Interviewer: The target is the phage transcriptional regulator AlpA from Ralstonia solanacearum, possibly one domain of it, and the binder is a nanobody.
Target sequence: MADRTVVTMLKRPEVAKRSARGQSTIHADIARGLFVRPVKVGAKSSAWPDFEVDAIINARIAGKTDDEIRVLVAKLEAARAKAA
Starting nanobody sequence: QVQLVESGGGLVQAGGSLRLSCAASGFTSGIISMWWYRQAPGKEREWVAAIFYGGGFTWYADSVKGRFTISRDNAKNTVYLQMNSLKPEDTAVYYCNVIERDSDGQYYSYWGQGTQVTVSA
Where do the two meet?

Designer: Mostly on two target helices, around F51 to A62 and E68 to R80, and on the target's N-terminal stretch, M1 to V7. In the starting nanobody, CDR3 runs along that stretch: Y107 and S109 pair backbone to backbone with the target's V7 and T5, while Y108 and Y110 lie over R4. W35 in CDR1 sits on F51 and A55, and F52, F57 and W59 in CDR2 cover the helices. Numbers count straight along each chain, not by an antibody scheme. The structures and the outcomes here all come from a prediction model; no assay has measured binding.

Interviewer: The first mutant is F57H/Y108N. True or false: it is predicted to bind the target less well than the reference, which for now is the starting nanobody?

Designer: F57 packs on the target's L72 and K75, and Y108 on R4 and V6. True; predicted binding is weaker, so the reference stays. The model settles on no clear placement for H57 or N108. A likely reason is that both edits give up large, greasy aromatic surface for something more polar, though the pair can't be separated.

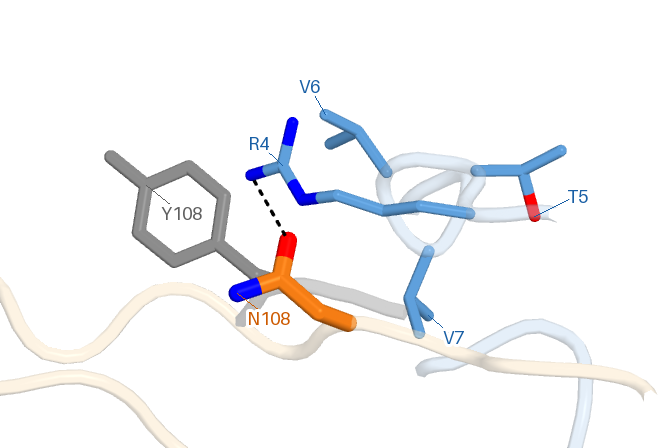
Y108N near the target's R4, T5, V6 and V7, with the old side chain in gray, the new one in orange and the target's residues in blue. The close-ups each come from a single predicted structure, whose polar contacts are dashed; a bond that most other predictions lack is treated as absent in the text.

Interviewer: Next is F52L/Y107F. Would swapping the reference for this mutant improve predicted binding?

Designer: F52 lies on the target's K75, L76 and A79. Y107 packs on V7, M9, P49 and F51 as well as pairing with V7 through its backbone. Yes, the model expects an improvement, and this mutant becomes the reference. L52 keeps K75 and L76. F107 keeps the backbone pairing and sits among V7, V39, P49 and F51. Those neighbors are largely nonpolar, so losing the tyrosine's hydroxyl may help there, but L52 could share the credit.

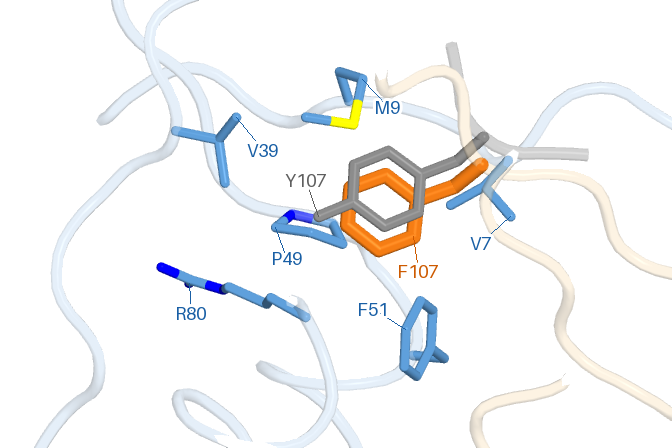
Y107F beside the target's V7, M9, V39, P49, F51 and R80.

Interviewer: Now S33N/S103K. How does this mutant fare?

Designer: S33 just grazes the target's F51, and S103 has no lasting contact. The mutant is predicted to fare about equally, so the reference is unchanged. N33 now rests on F51, but W35 loses its own contact with that residue, and K103 still reaches nothing. The gain and the loss may cancel.

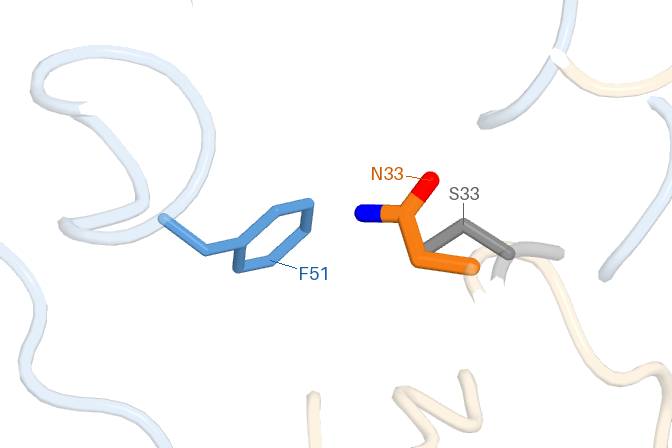
S33N facing the target's F51.

Interviewer: Then Y108E/S109N, in CDR3. What does it do to predicted binding?

Designer: In the reference, Y108 hydrogen-bonds to the target's R4 and packs on R4 and V6, while S109 pairs with T5 through its backbone. The edits erode predicted binding, and the reference stays. E108 forms a salt bridge with R4, and N109 keeps the backbone pairing and adds a hydrogen bond to T5. On paper that looks attractive. Perhaps the new polar contacts don't repay the loss of the tyrosine's broad aromatic surface.

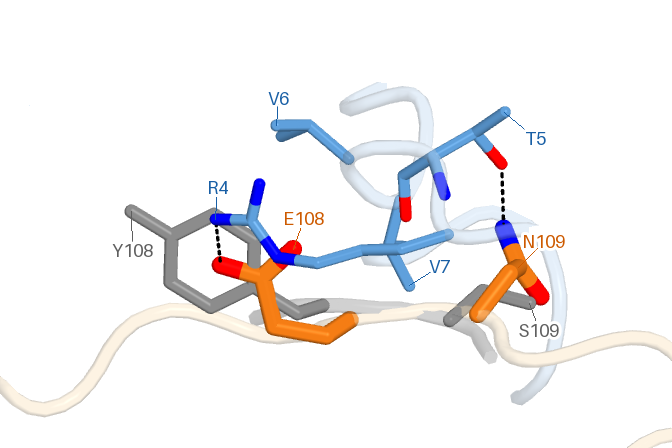
Y108E and S109N along the target's R4, T5, V6 and V7.

Interviewer: S33I/R101L is next. True or false: the nanobody is now predicted to bind better than the reference?

Designer: S33 still only grazes F51, and R101 hydrogen-bonds to the backbone of the target's R80. True; predicted binding improves, and both edits carry forward. I33 packs on F51, and L101 packs on R80 and A83. One plausible factor is that R101 put a positive charge close to the positively charged R80, and leucine removes it. The share owed to I33 is unknown.

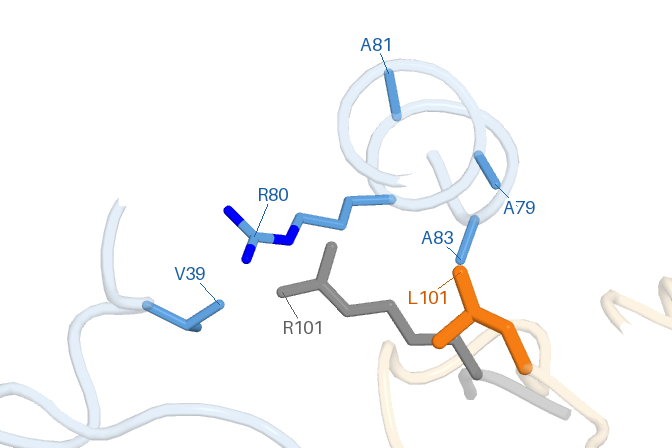
R101L near the target's V39, A79, R80, A81 and A83.

Interviewer: And S29G/G54D: would that swap improve the predicted binding?

Designer: Neither S29 nor G54 has a steady contact with the target. Yes, the model favors the swap, and the mutant becomes the reference. G29 still touches nothing, but D54 forms a salt bridge with the target's K75. Opposite charges meeting there probably account for much of the gain, though no mutant tests D54 alone.

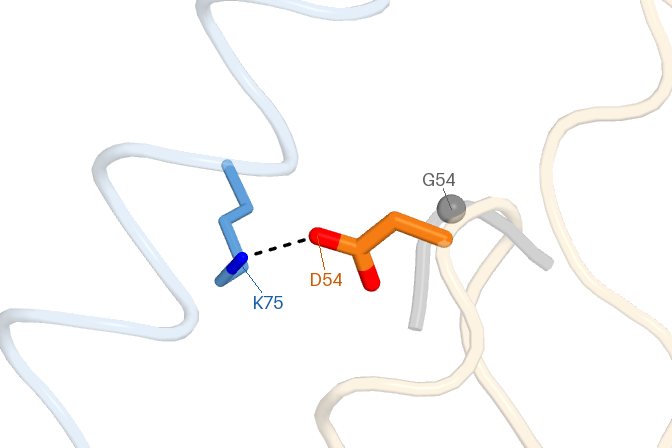
G54D reaching toward the target's K75.

Interviewer: G30S/M34T stays in CDR1. How does it compare, briefly?

Designer: G30 and M34 both lack steady target contacts. The mutant is predicted to fare better, so it is the new reference. S30 hydrogen-bonds to the backbone of the target's K82 and packs on that residue, while T34 remains out of contact. Y53 also gains a hydrogen bond to the backbone of K75. The likeliest explanation is that serine supplies a small polar group where glycine has no side chain to offer.

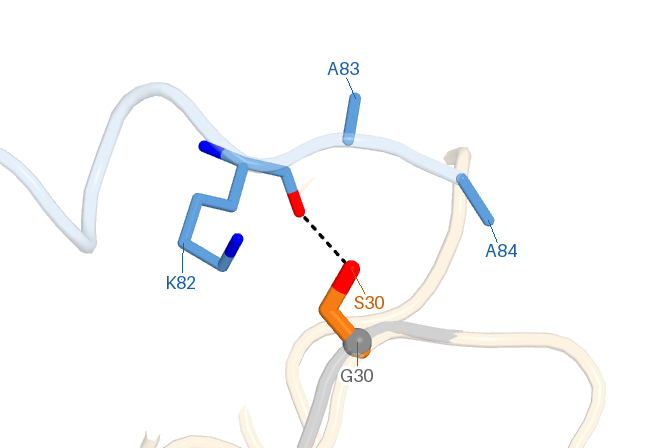
G30S by the target's K82, A83 and A84.

Interviewer: G29W/I99Y brings in two large aromatics. How does it change predicted binding?

Designer: G29 has no steady contact, and I99 packs on the target's V7 and F51. The change weakens predicted binding, and the reference holds. Y99 keeps both of those neighbors, while W29 finds none. S30 and Y53 lose their packing on K82. That is a visible loss, but the contacts don't show which edit causes it.

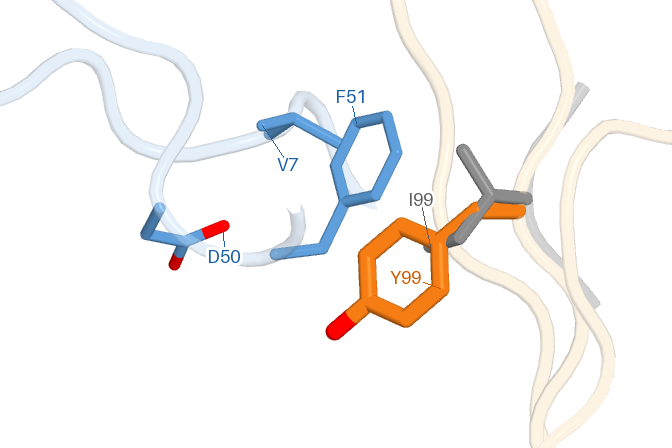
I99Y against the target's V7, D50 and F51.

Interviewer: For W35V/F107I, true or false: the mutant is predicted to bind as well as the reference?

Designer: W35 packs on the target's F51, D54 and A55. F107 packs on V7, P49 and F51 and pairs with V7 through its backbone. False; predicted binding is far worse, and the reference stays. V35 has no steady contact left. I107 keeps the backbone pairing, V7 and F51, but not P49. Losing two broad aromatic side chains from the middle of the interface is a probable cause.

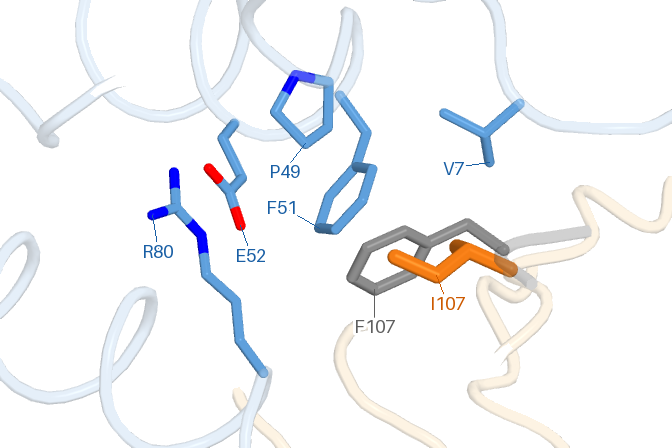
F107I among the target's V7, P49, F51, E52 and R80.

Interviewer: W59F/I99Y/L101I/S109Y makes four edits at once. Would it be a predicted improvement?

Designer: W59 hydrogen-bonds to the backbone of the target's A55 and packs on A55, N58, A59 and L72. I99 covers V7 and F51, L101 touches R80 and K82, and S109 pairs with T5 through its backbone. Yes, it is predicted to improve binding, and all four edits carry forward. F59 keeps A55, N58 and A59 but gives up the hydrogen bond. Y99 holds the same neighbors as I99, and I101 keeps R80. Y109 keeps the backbone pairing and adds packing on T5, V6 and V7. That extra aromatic surface may help, but the four effects can't be untangled.

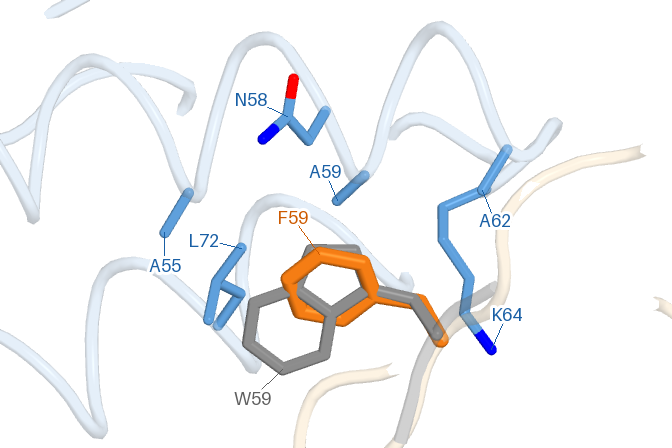
W59F over the target's A55, N58, A59, A62, K64 and L72.

Interviewer: What about Y99P/Y110S? A few words on how it fares.

Designer: Y99 packs on the target's V7 and F51, and Y110 on A2, D3 and R4. The mutant is predicted to fare far worse, so the reference remains. P99 keeps only F51, and S110 hardly meets D3 and R4. Y109 gains a hydrogen bond to D50, without rescuing the result. Both edits shrink an aromatic contact, which likely matters, in unknown proportions.

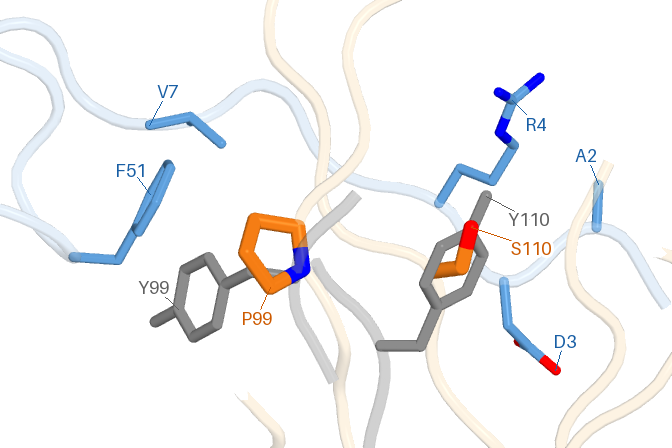
Y110S and Y99P near the target's A2, D3, R4, V7 and F51.

Interviewer: F57L/Y109S returns to CDR2 and CDR3. What happens to predicted binding?

Designer: F57 spans the target's K64, E68, V71, L72 and K75. Y109 packs on T5, V6 and V7 and pairs with T5 through its backbone. Predicted binding drops, and neither edit is kept. L57 retains just V71 and L72, and S109 retains just the backbone pairing. Smaller side chains covering less of the target would explain the direction.

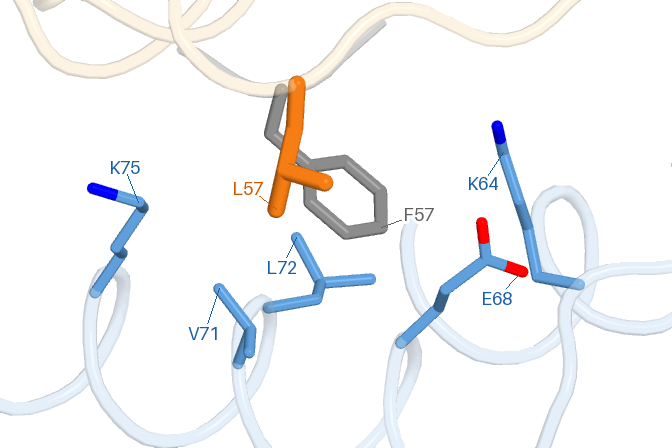
F57L above the target's K64, E68, V71, L72 and K75.

Interviewer: Consider S30R/Y99P/I101Y/Y108M. True or false: it is predicted to bind less well than the reference?

Designer: S30 packs on the target's K82, Y99 on V7 and F51, I101 on R80, and Y108 on R4, T5 and V6. True, and by a wide margin; the reference stands. R30 still lies on K82, P99 keeps only F51, and Y101 trades R80 for A83. M108 touches the same three residues as Y108. R30 also brings positive charge up to a lysine, a plausible penalty, but four edits together leave the blame open.

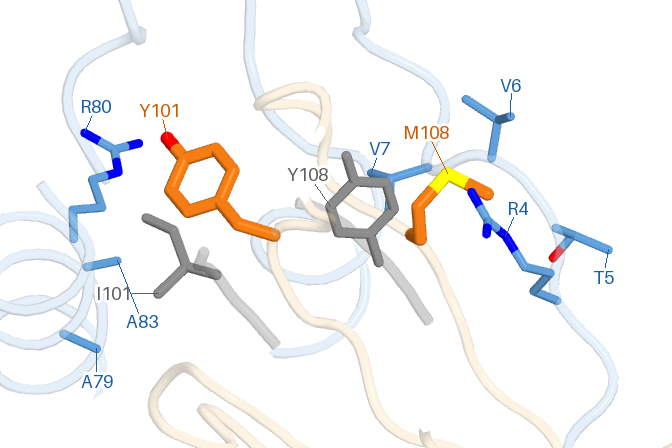
Y108M and I101Y around the target's R4, T5, V6, V7, A79, R80 and A83.

Interviewer: Would swapping in W35M/Y110Q help, according to the model?

Designer: W35 packs here on the target's A55 and N58, and Y110 on A2, D3 and R4. No, it is a large predicted setback, and the reference is unchanged. M35 touches F51 and A55, while Q110 keeps only R4. Both positions lose an aromatic ring, and that shared change may be what hurts.

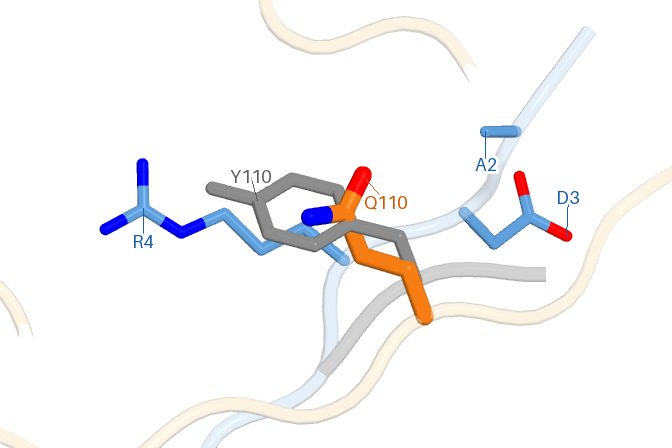
Y110Q by the target's A2, D3 and R4.

Interviewer: And Y108N/Y110E, how does that fare?

Designer: Y108 covers the target's R4, T5 and V6, and Y110 covers A2, D3 and R4. It is predicted to fare far worse, so the reference stays. The model places neither N108 nor E110 with confidence. Two neighboring aromatics give way to polar or charged groups, a probable reason for the fall.

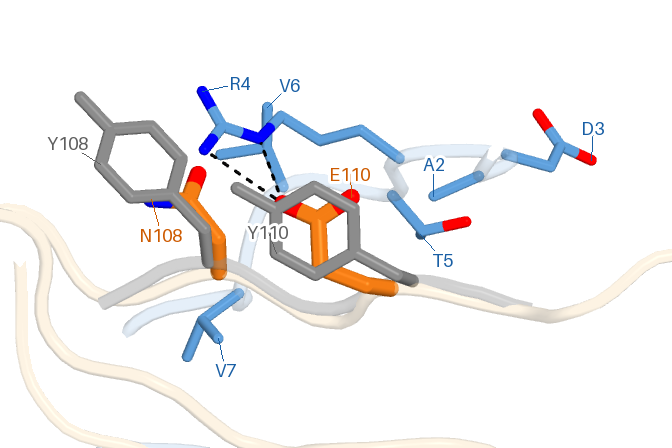
Y110E and Y108N along the target's A2, D3, R4, T5, V6 and V7.

Interviewer: Y99V/F107I keeps both positions nonpolar. How does it change predicted binding?

Designer: Y99 packs on the target's V7 and F51; F107 packs on V7, P49 and F51 and pairs with V7 through its backbone. The edits erode predicted binding, and the reference is kept. V99 holds only F51, whereas I107 keeps every contact F107 had. Greasiness alone, then, may not replace an aromatic ring here.

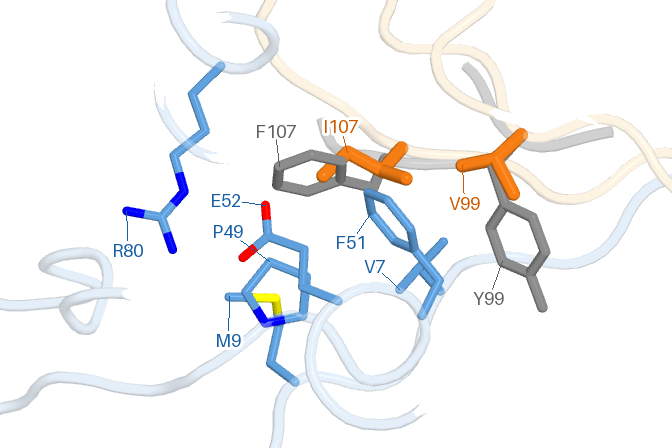
F107I and Y99V near the target's V7, M9, P49, F51, E52 and R80.

Interviewer: So which design ends up on top?

Designer: The mutant that introduced W59F/I99Y/L101I/S109Y, with the earlier gains beneath it. It is predicted to bind far better than the starting nanobody.
Final nanobody sequence: QVQLVESGGGLVQAGGSLRLSCAASGFTGSIIITWWYRQAPGKEREWVAAILYDGGFTFYADSVKGRFTISRDNAKNTVYLQMNSLKPEDTAVYYCNVYEIDSDGQFYYYWGQGTQVTVSA

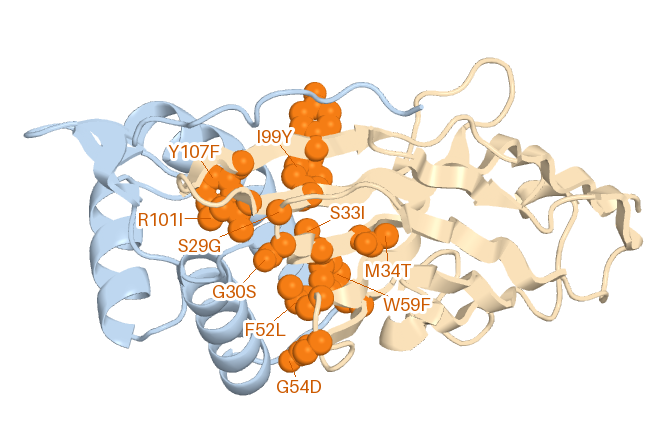
The whole final complex, with the target in pale blue, the nanobody in pale orange and the side chains that differ from the start as orange spheres.

Interviewer: What does this target want from a binder?

Designer: The predictions favor aromatic side chains across most of the interface. On the nanobody, W35 serves the helix around A55, F57 spans the target's K64 to K75, and F107 fills the space by V7, P49 and F51. Y108 and Y110 cover the N-terminal stretch. Every replacement tried at those five positions came in a losing mutant, except the tyrosine-to-phenylalanine edit at 107. Y99 and Y109 fit the same pattern, although I99 and S109 also served in earlier references.

Around that core, small or nonpolar residues do well: L52, I33 against F51, and I101 beside R80. The target's lysines offer polar openings, with D54 pairing with K75 and S30 bonding to the backbone of K82.

What to avoid, as far as the predictions go, is trading the CDR3 tyrosines for small, polar or acidic residues, even when a salt bridge to R4 appears, or putting proline at 99. Added positive charge near K82 or R80 also looks unwise, on thinner evidence. Every mutant combines at least two edits, so these are leanings about positions, not proof for any single residue.